A binder for this site on ferrous iron transport protein A, from Spirochaetota, has to cover exposed hydrophobic side chains while accommodating the charges right beside them. A helix presents leucines among arginine and glutamates, and the neighboring loops offer valine, proline and open backbone.

The target sequence is: MSLEALEKGKRAVVARIEGGLYAREKLLELGVVPGVPVRKLQGGRNGTVLVEVLGSQVMIGHGLAAKVMLG

The starting nanobody is: QVQLQESGGGLVQAGGSLRLSCAASGTVSLIIFTGWYRQAPGKERELVAGILSSGKTLYADSVKSRFTISRDNAKNTVYLQMNSLKPEDTAVYYCAAILRTPTTELYWGQGTQVTVSS

Numbering runs sequentially along each chain, without an antibody scheme. All structures and binding changes here come from prediction, with nothing measured at the bench.

At the start, the binder's CDR1 lies against target R24, L28 and V33, and CDR2 meets L28, E29 and G31. CDR3 hydrogen bonds to target R24 through its backbone, while framework residues cover target P34 and V36. Each variant is built on and compared with the best design so far, called the reference.

E105D in CDR3 leaves the prediction essentially unchanged. Neither glutamate nor the shorter aspartate keeps a steady contact with the target, and the starting design remains the reference.

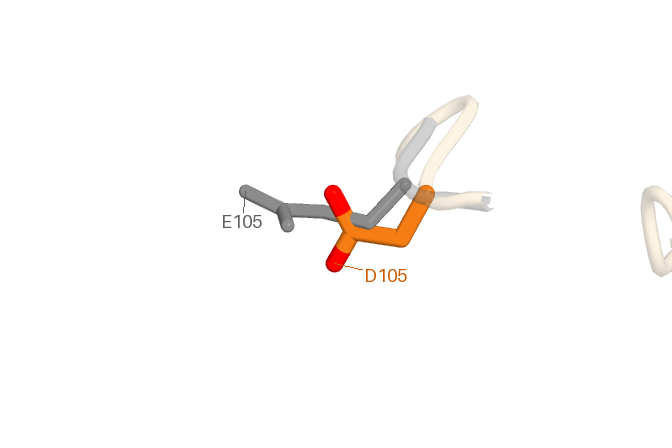
Binder E105D, with the old side chain gray and the new one orange; target residues, blue in close-ups, are too distant to appear. Throughout, dashed lines are the polar contacts of just the one model drawn; the text counts only contacts that most of the models share.

L52T/L58N in CDR2 is predicted to stabilize the complex and becomes the reference. The smaller threonine retains leucine's contacts with target L28 and E29, while asparagine stays against target G31 and adds a hydrogen bond to its backbone. An amide plausibly suits that exposed loop better than leucine does. CDR1 also gains contacts with target L21 and L28, although some interactions with R24 and E29 disappear. This comparison cannot divide the credit between the mutations.

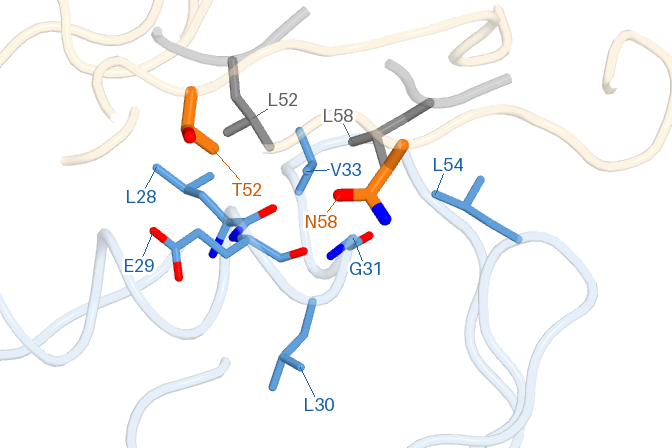
Binder L52T/L58N with target L28, E29, L30, G31, V33 and L54.

With P102G in CDR3, the modelled interface improves, and the mutation is kept. Proline only grazes target R24, whereas glycine hydrogen bonds to it through the backbone, as binder R100 now does too. Removing the proline ring may let the loop turn its carbonyls toward the arginine.

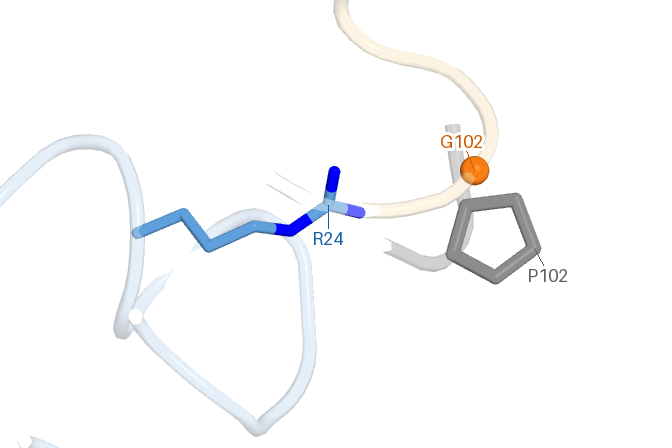
Binder P102G with target R24.

L30N in CDR1 comes out level in the prediction and is not carried forward. Neither side chain has a lasting target contact, which may be why the change in polarity matters so little.

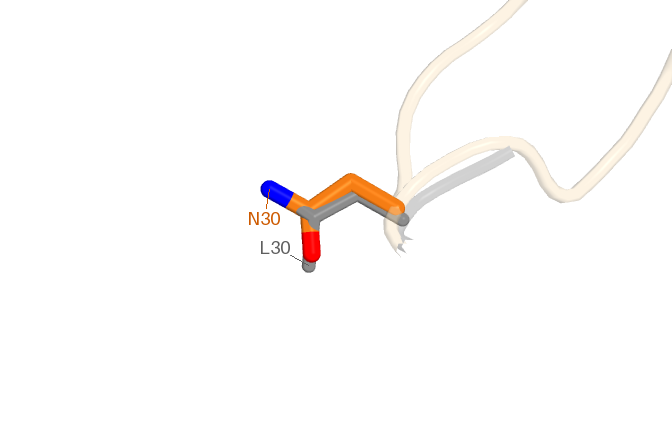
Binder L30N, with no target residue close enough to draw.

E105D, now on the background containing L52T/L58N/P102G, comes out ahead in the prediction and joins the reference. The position still has no steady target contact, so the contacts do not explain the gain. A mutation that is neutral in one background can evidently rank differently in another.

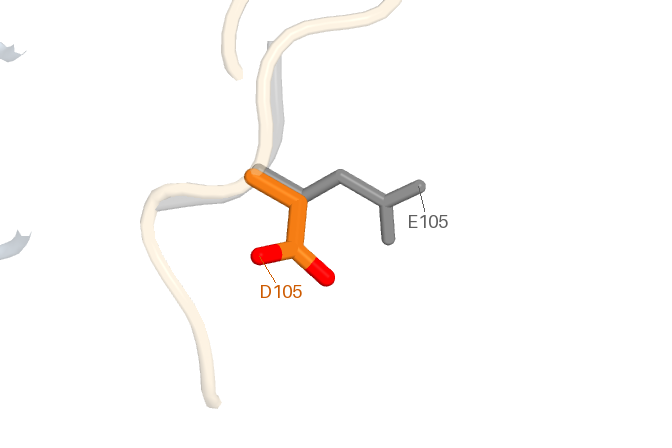
Binder E105D, with no target residue in drawing range.

F33W/T52I is predicted to bind more tightly in neither sense of added contact nor overall fit: it comes out behind. Tryptophan covers target L28 and V33 as phenylalanine does, and isoleucine keeps threonine's contacts with L28 and E29. Binder N58 gains a hydrogen bond to the target G31 backbone, but S54 loses its bond to target E29 and I98 leaves target P34. Extra bulk at either position may displace its neighbors.

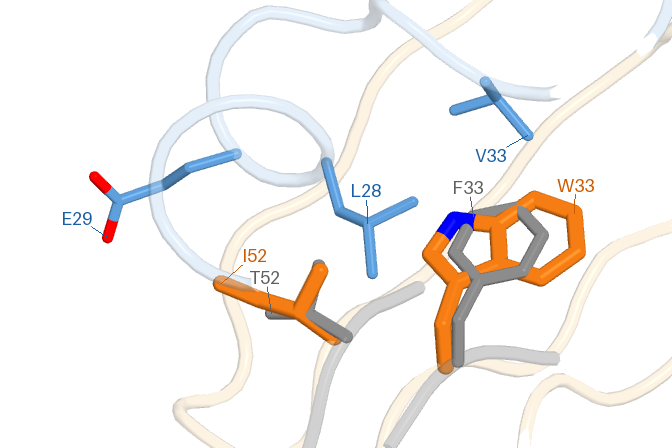
Binder F33W/T52I with target L28, E29 and V33.

L99W in CDR3 is predicted to destabilize the complex. Leucine hardly reaches target R24, while the variant bonds to it through the backbones of W99 and G102. Elsewhere, framework D61 loses contact with target G55. The large ring might shift how the nanobody sits, and extra hydrogen bonds alone do not ensure a better result.

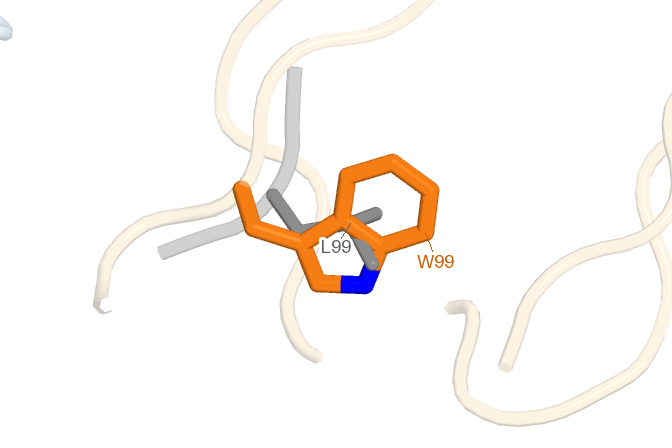
Binder L99W, with no target residue near enough to show.

With T52Y, the modelled interface deteriorates sharply. Tyrosine still touches target L28 and E29 and adds a hydrogen bond to the L28 backbone. However, binder I32, F33 and L47 lose their contacts with target L21, L28 and V33, respectively. The ring probably props apart hydrophobic surfaces that threonine allows to meet.

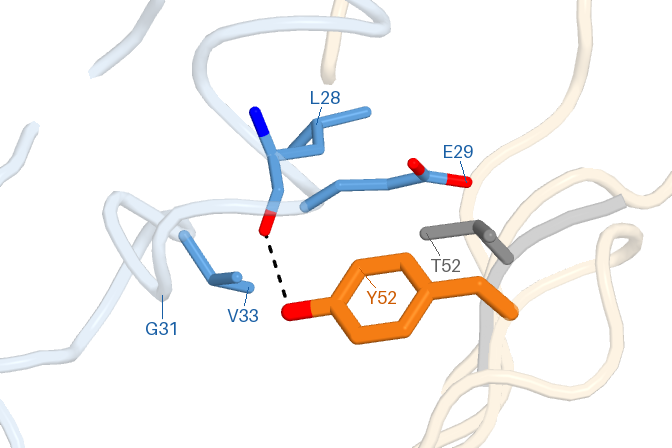
Binder T52Y with target L28, E29, G31 and V33.

S54D in CDR2 is predicted to bind more weakly. Serine hydrogen bonds to target E29, whereas aspartate puts a negative charge beside that carboxylate. Trading a hydrogen bond for repulsion is the likely cost.

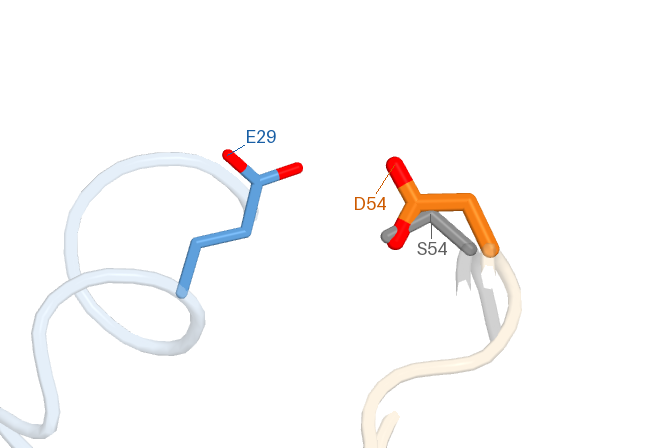
Binder S54D with target E29.

T52L/T101S falls far behind in the prediction. Leucine retains the contacts with target L28 and E29, and serine preserves the backbone hydrogen bond to target R24. The losses occur nearby in CDR2, where S54 no longer bonds to target E29 and N58 leaves target G31. Their location suggests position 52, though this pair does not isolate it.

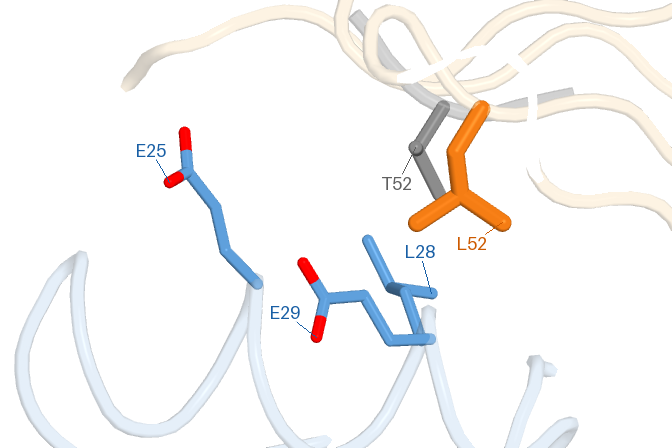
Binder T52L with target E25, L28 and E29.

F33I in CDR1 is predicted to destabilize the complex severely. Phenylalanine spans target L28 and V33, joining helix and loop, and a shorter, branched side chain may be unable to do that. The variant cannot be placed reliably on the target, so its contacts are unknown.

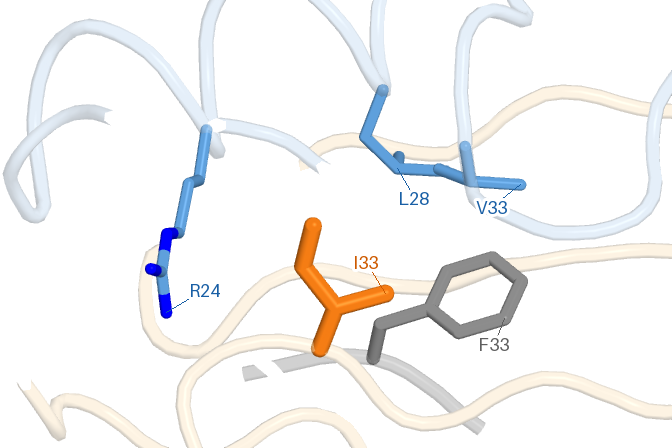
Binder F33I with target R24, L28 and V33.

T104L in CDR3 is predicted to bind much more weakly. Both residues rest against target I17 and R24, but only threonine hydrogen bonds to the I17 backbone. A small hydroxyl-bearing residue seems to suit this strand, and a new backbone bond from binder G102 to target R24 does not compensate.

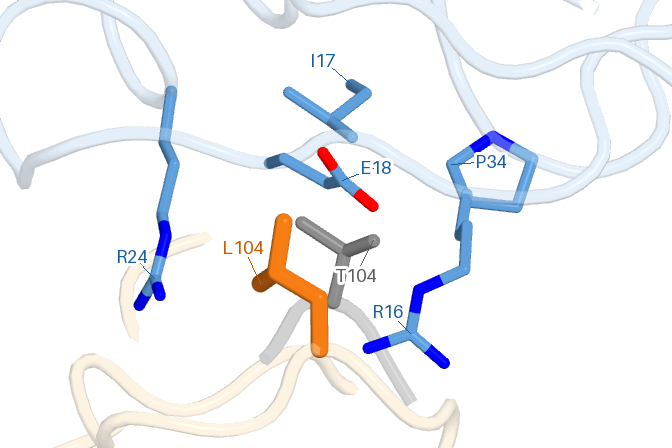
Binder T104L with target R16, I17, E18, R24 and P34.

Y59I/G102W comes out behind in the prediction. Before and after, position 59 only skims target L54, and position 102 only skims target R24. Binder T103 gains a backbone bond to R24, but N58 loses its contact with target L54 and K64 its bond to that residue's backbone. Either mutation may act indirectly, by repositioning neighbors.

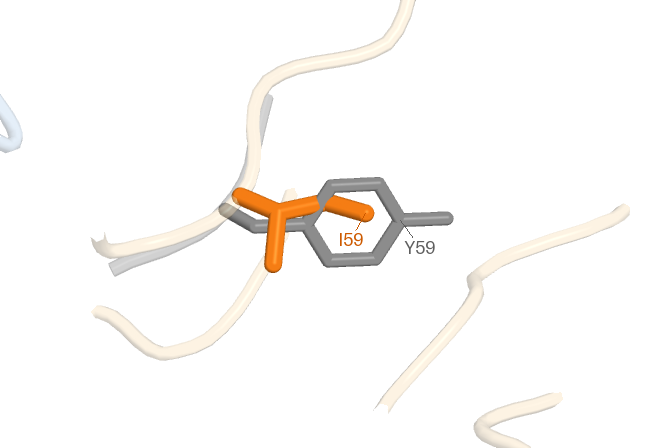
Binder Y59I, with no target residue close enough to appear.

Under I32T/T52Q, the modelled interface deteriorates greatly. Isoleucine covers target L21 and L28, while threonine merely brushes L28. At position 52, glutamine bonds to the L28 backbone but gives up contact with target E29, and binder S54 loses its bond to E29 as well. Reduced hydrophobic coverage and a crowded CDR2 could both contribute.

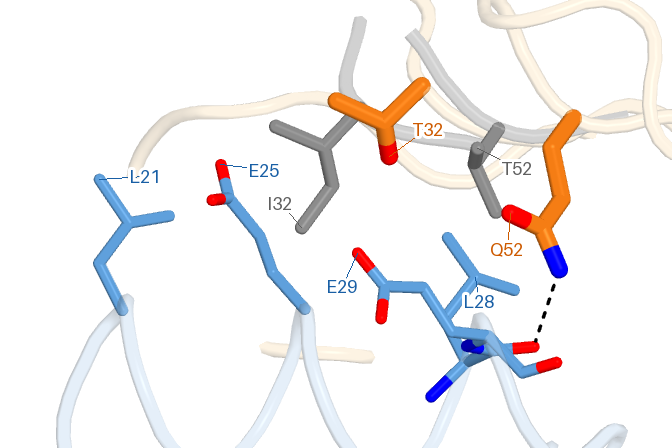
Binder I32T/T52Q with target L21, E25, L28 and E29.

T52L alone is predicted to destabilize the complex strongly. Leucine reaches target E25 in addition to L28 and E29, yet binder S54 loses its bond to E29 and K64 its bond to the target L54 backbone. The reversion thus causes a large setback without T101S. As with the other larger residues tried here, bulk probably disturbs the surrounding fit.

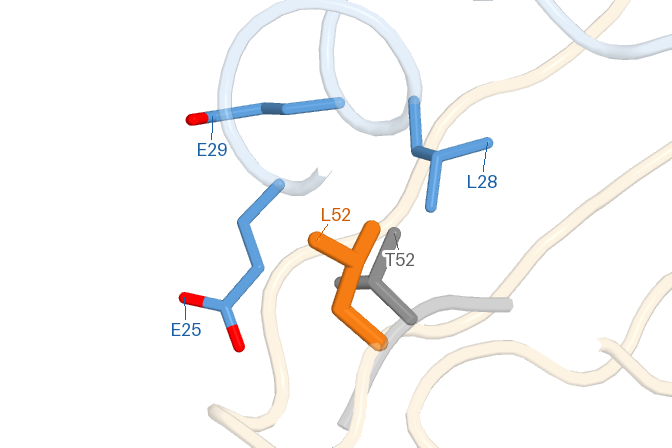
Binder T52L beside target E25, L28 and E29.

K56Y in CDR2 is predicted to bind more weakly. Both side chains lie against target E29, so the contacts offer no clear explanation. Losing a positive charge near the glutamate is a plausible cause.

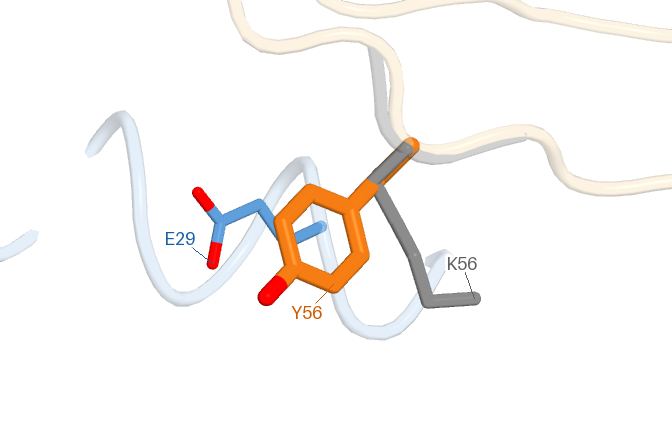
Binder K56Y with target E29.

S54M/T103Y comes out far behind in the prediction. Methionine replaces serine's hydrogen bond to target E29 with a glancing contact, and tyrosine loses threonine's faint contact with target R24. Despite gains elsewhere, binder T52 and N58 also lose interactions with target E29 and, for N58, G31. This suggests a disturbed CDR2, though neither mutation is tested alone.

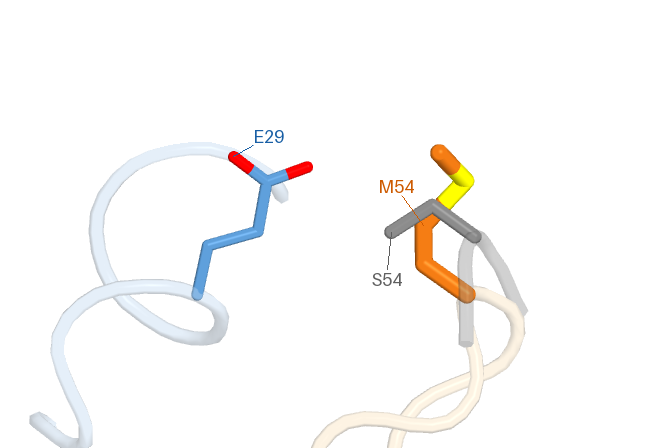
Binder S54M with target E29.

The best design overall carries L52T/L58N/P102G/E105D. It has a confidently modelled interface and is predicted to bind much more tightly than the start.

Its sequence is: QVQLQESGGGLVQAGGSLRLSCAASGTVSLIIFTGWYRQAPGKERELVAGITSSGKTNYADSVKSRFTISRDNAKNTVYLQMNSLKPEDTAVYYCAAILRTGTTDLYWGQGTQVTVSS

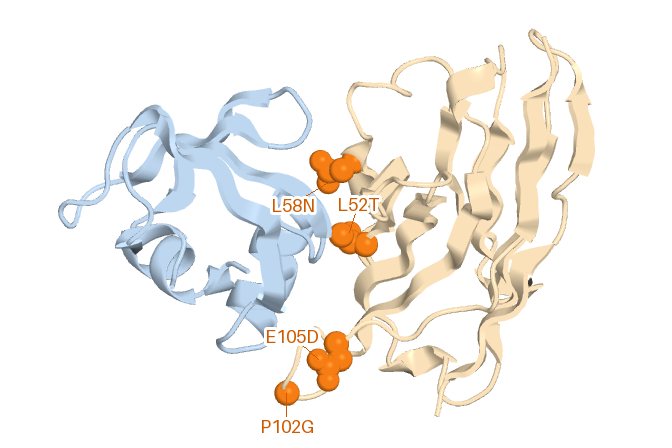
The final complex, with the target pale blue, the binder pale orange and side chains that differ from the start as orange spheres.

The predictions favor a hydrophobic center with small polar residues around it. Binder I32 and aromatic F33 cover target L21, L28 and V33, supported by L47, I98 and L106 around target P34 and V36. Near target E29, they favor compact threonine at binder position 52, a hydrogen bond donor such as serine at 54, and lysine at 56. Asparagine at 58, introduced only together with T52, bonds to the target backbone, as do framework Y37 and K64.

In CDR3, the predictions favor a backbone that can reach target R24, glycine at 102, and threonine at 104 for the target I17 backbone. Aspartate at 105 helps in the improved background for reasons the contacts do not reveal. They argue against bulk at 52 or 99, negative charge beside target E29, isoleucine in place of the ring at 33, and leucine at 104. Above all, they disfavor side chains that gain a local contact while pulling their neighbors off the target.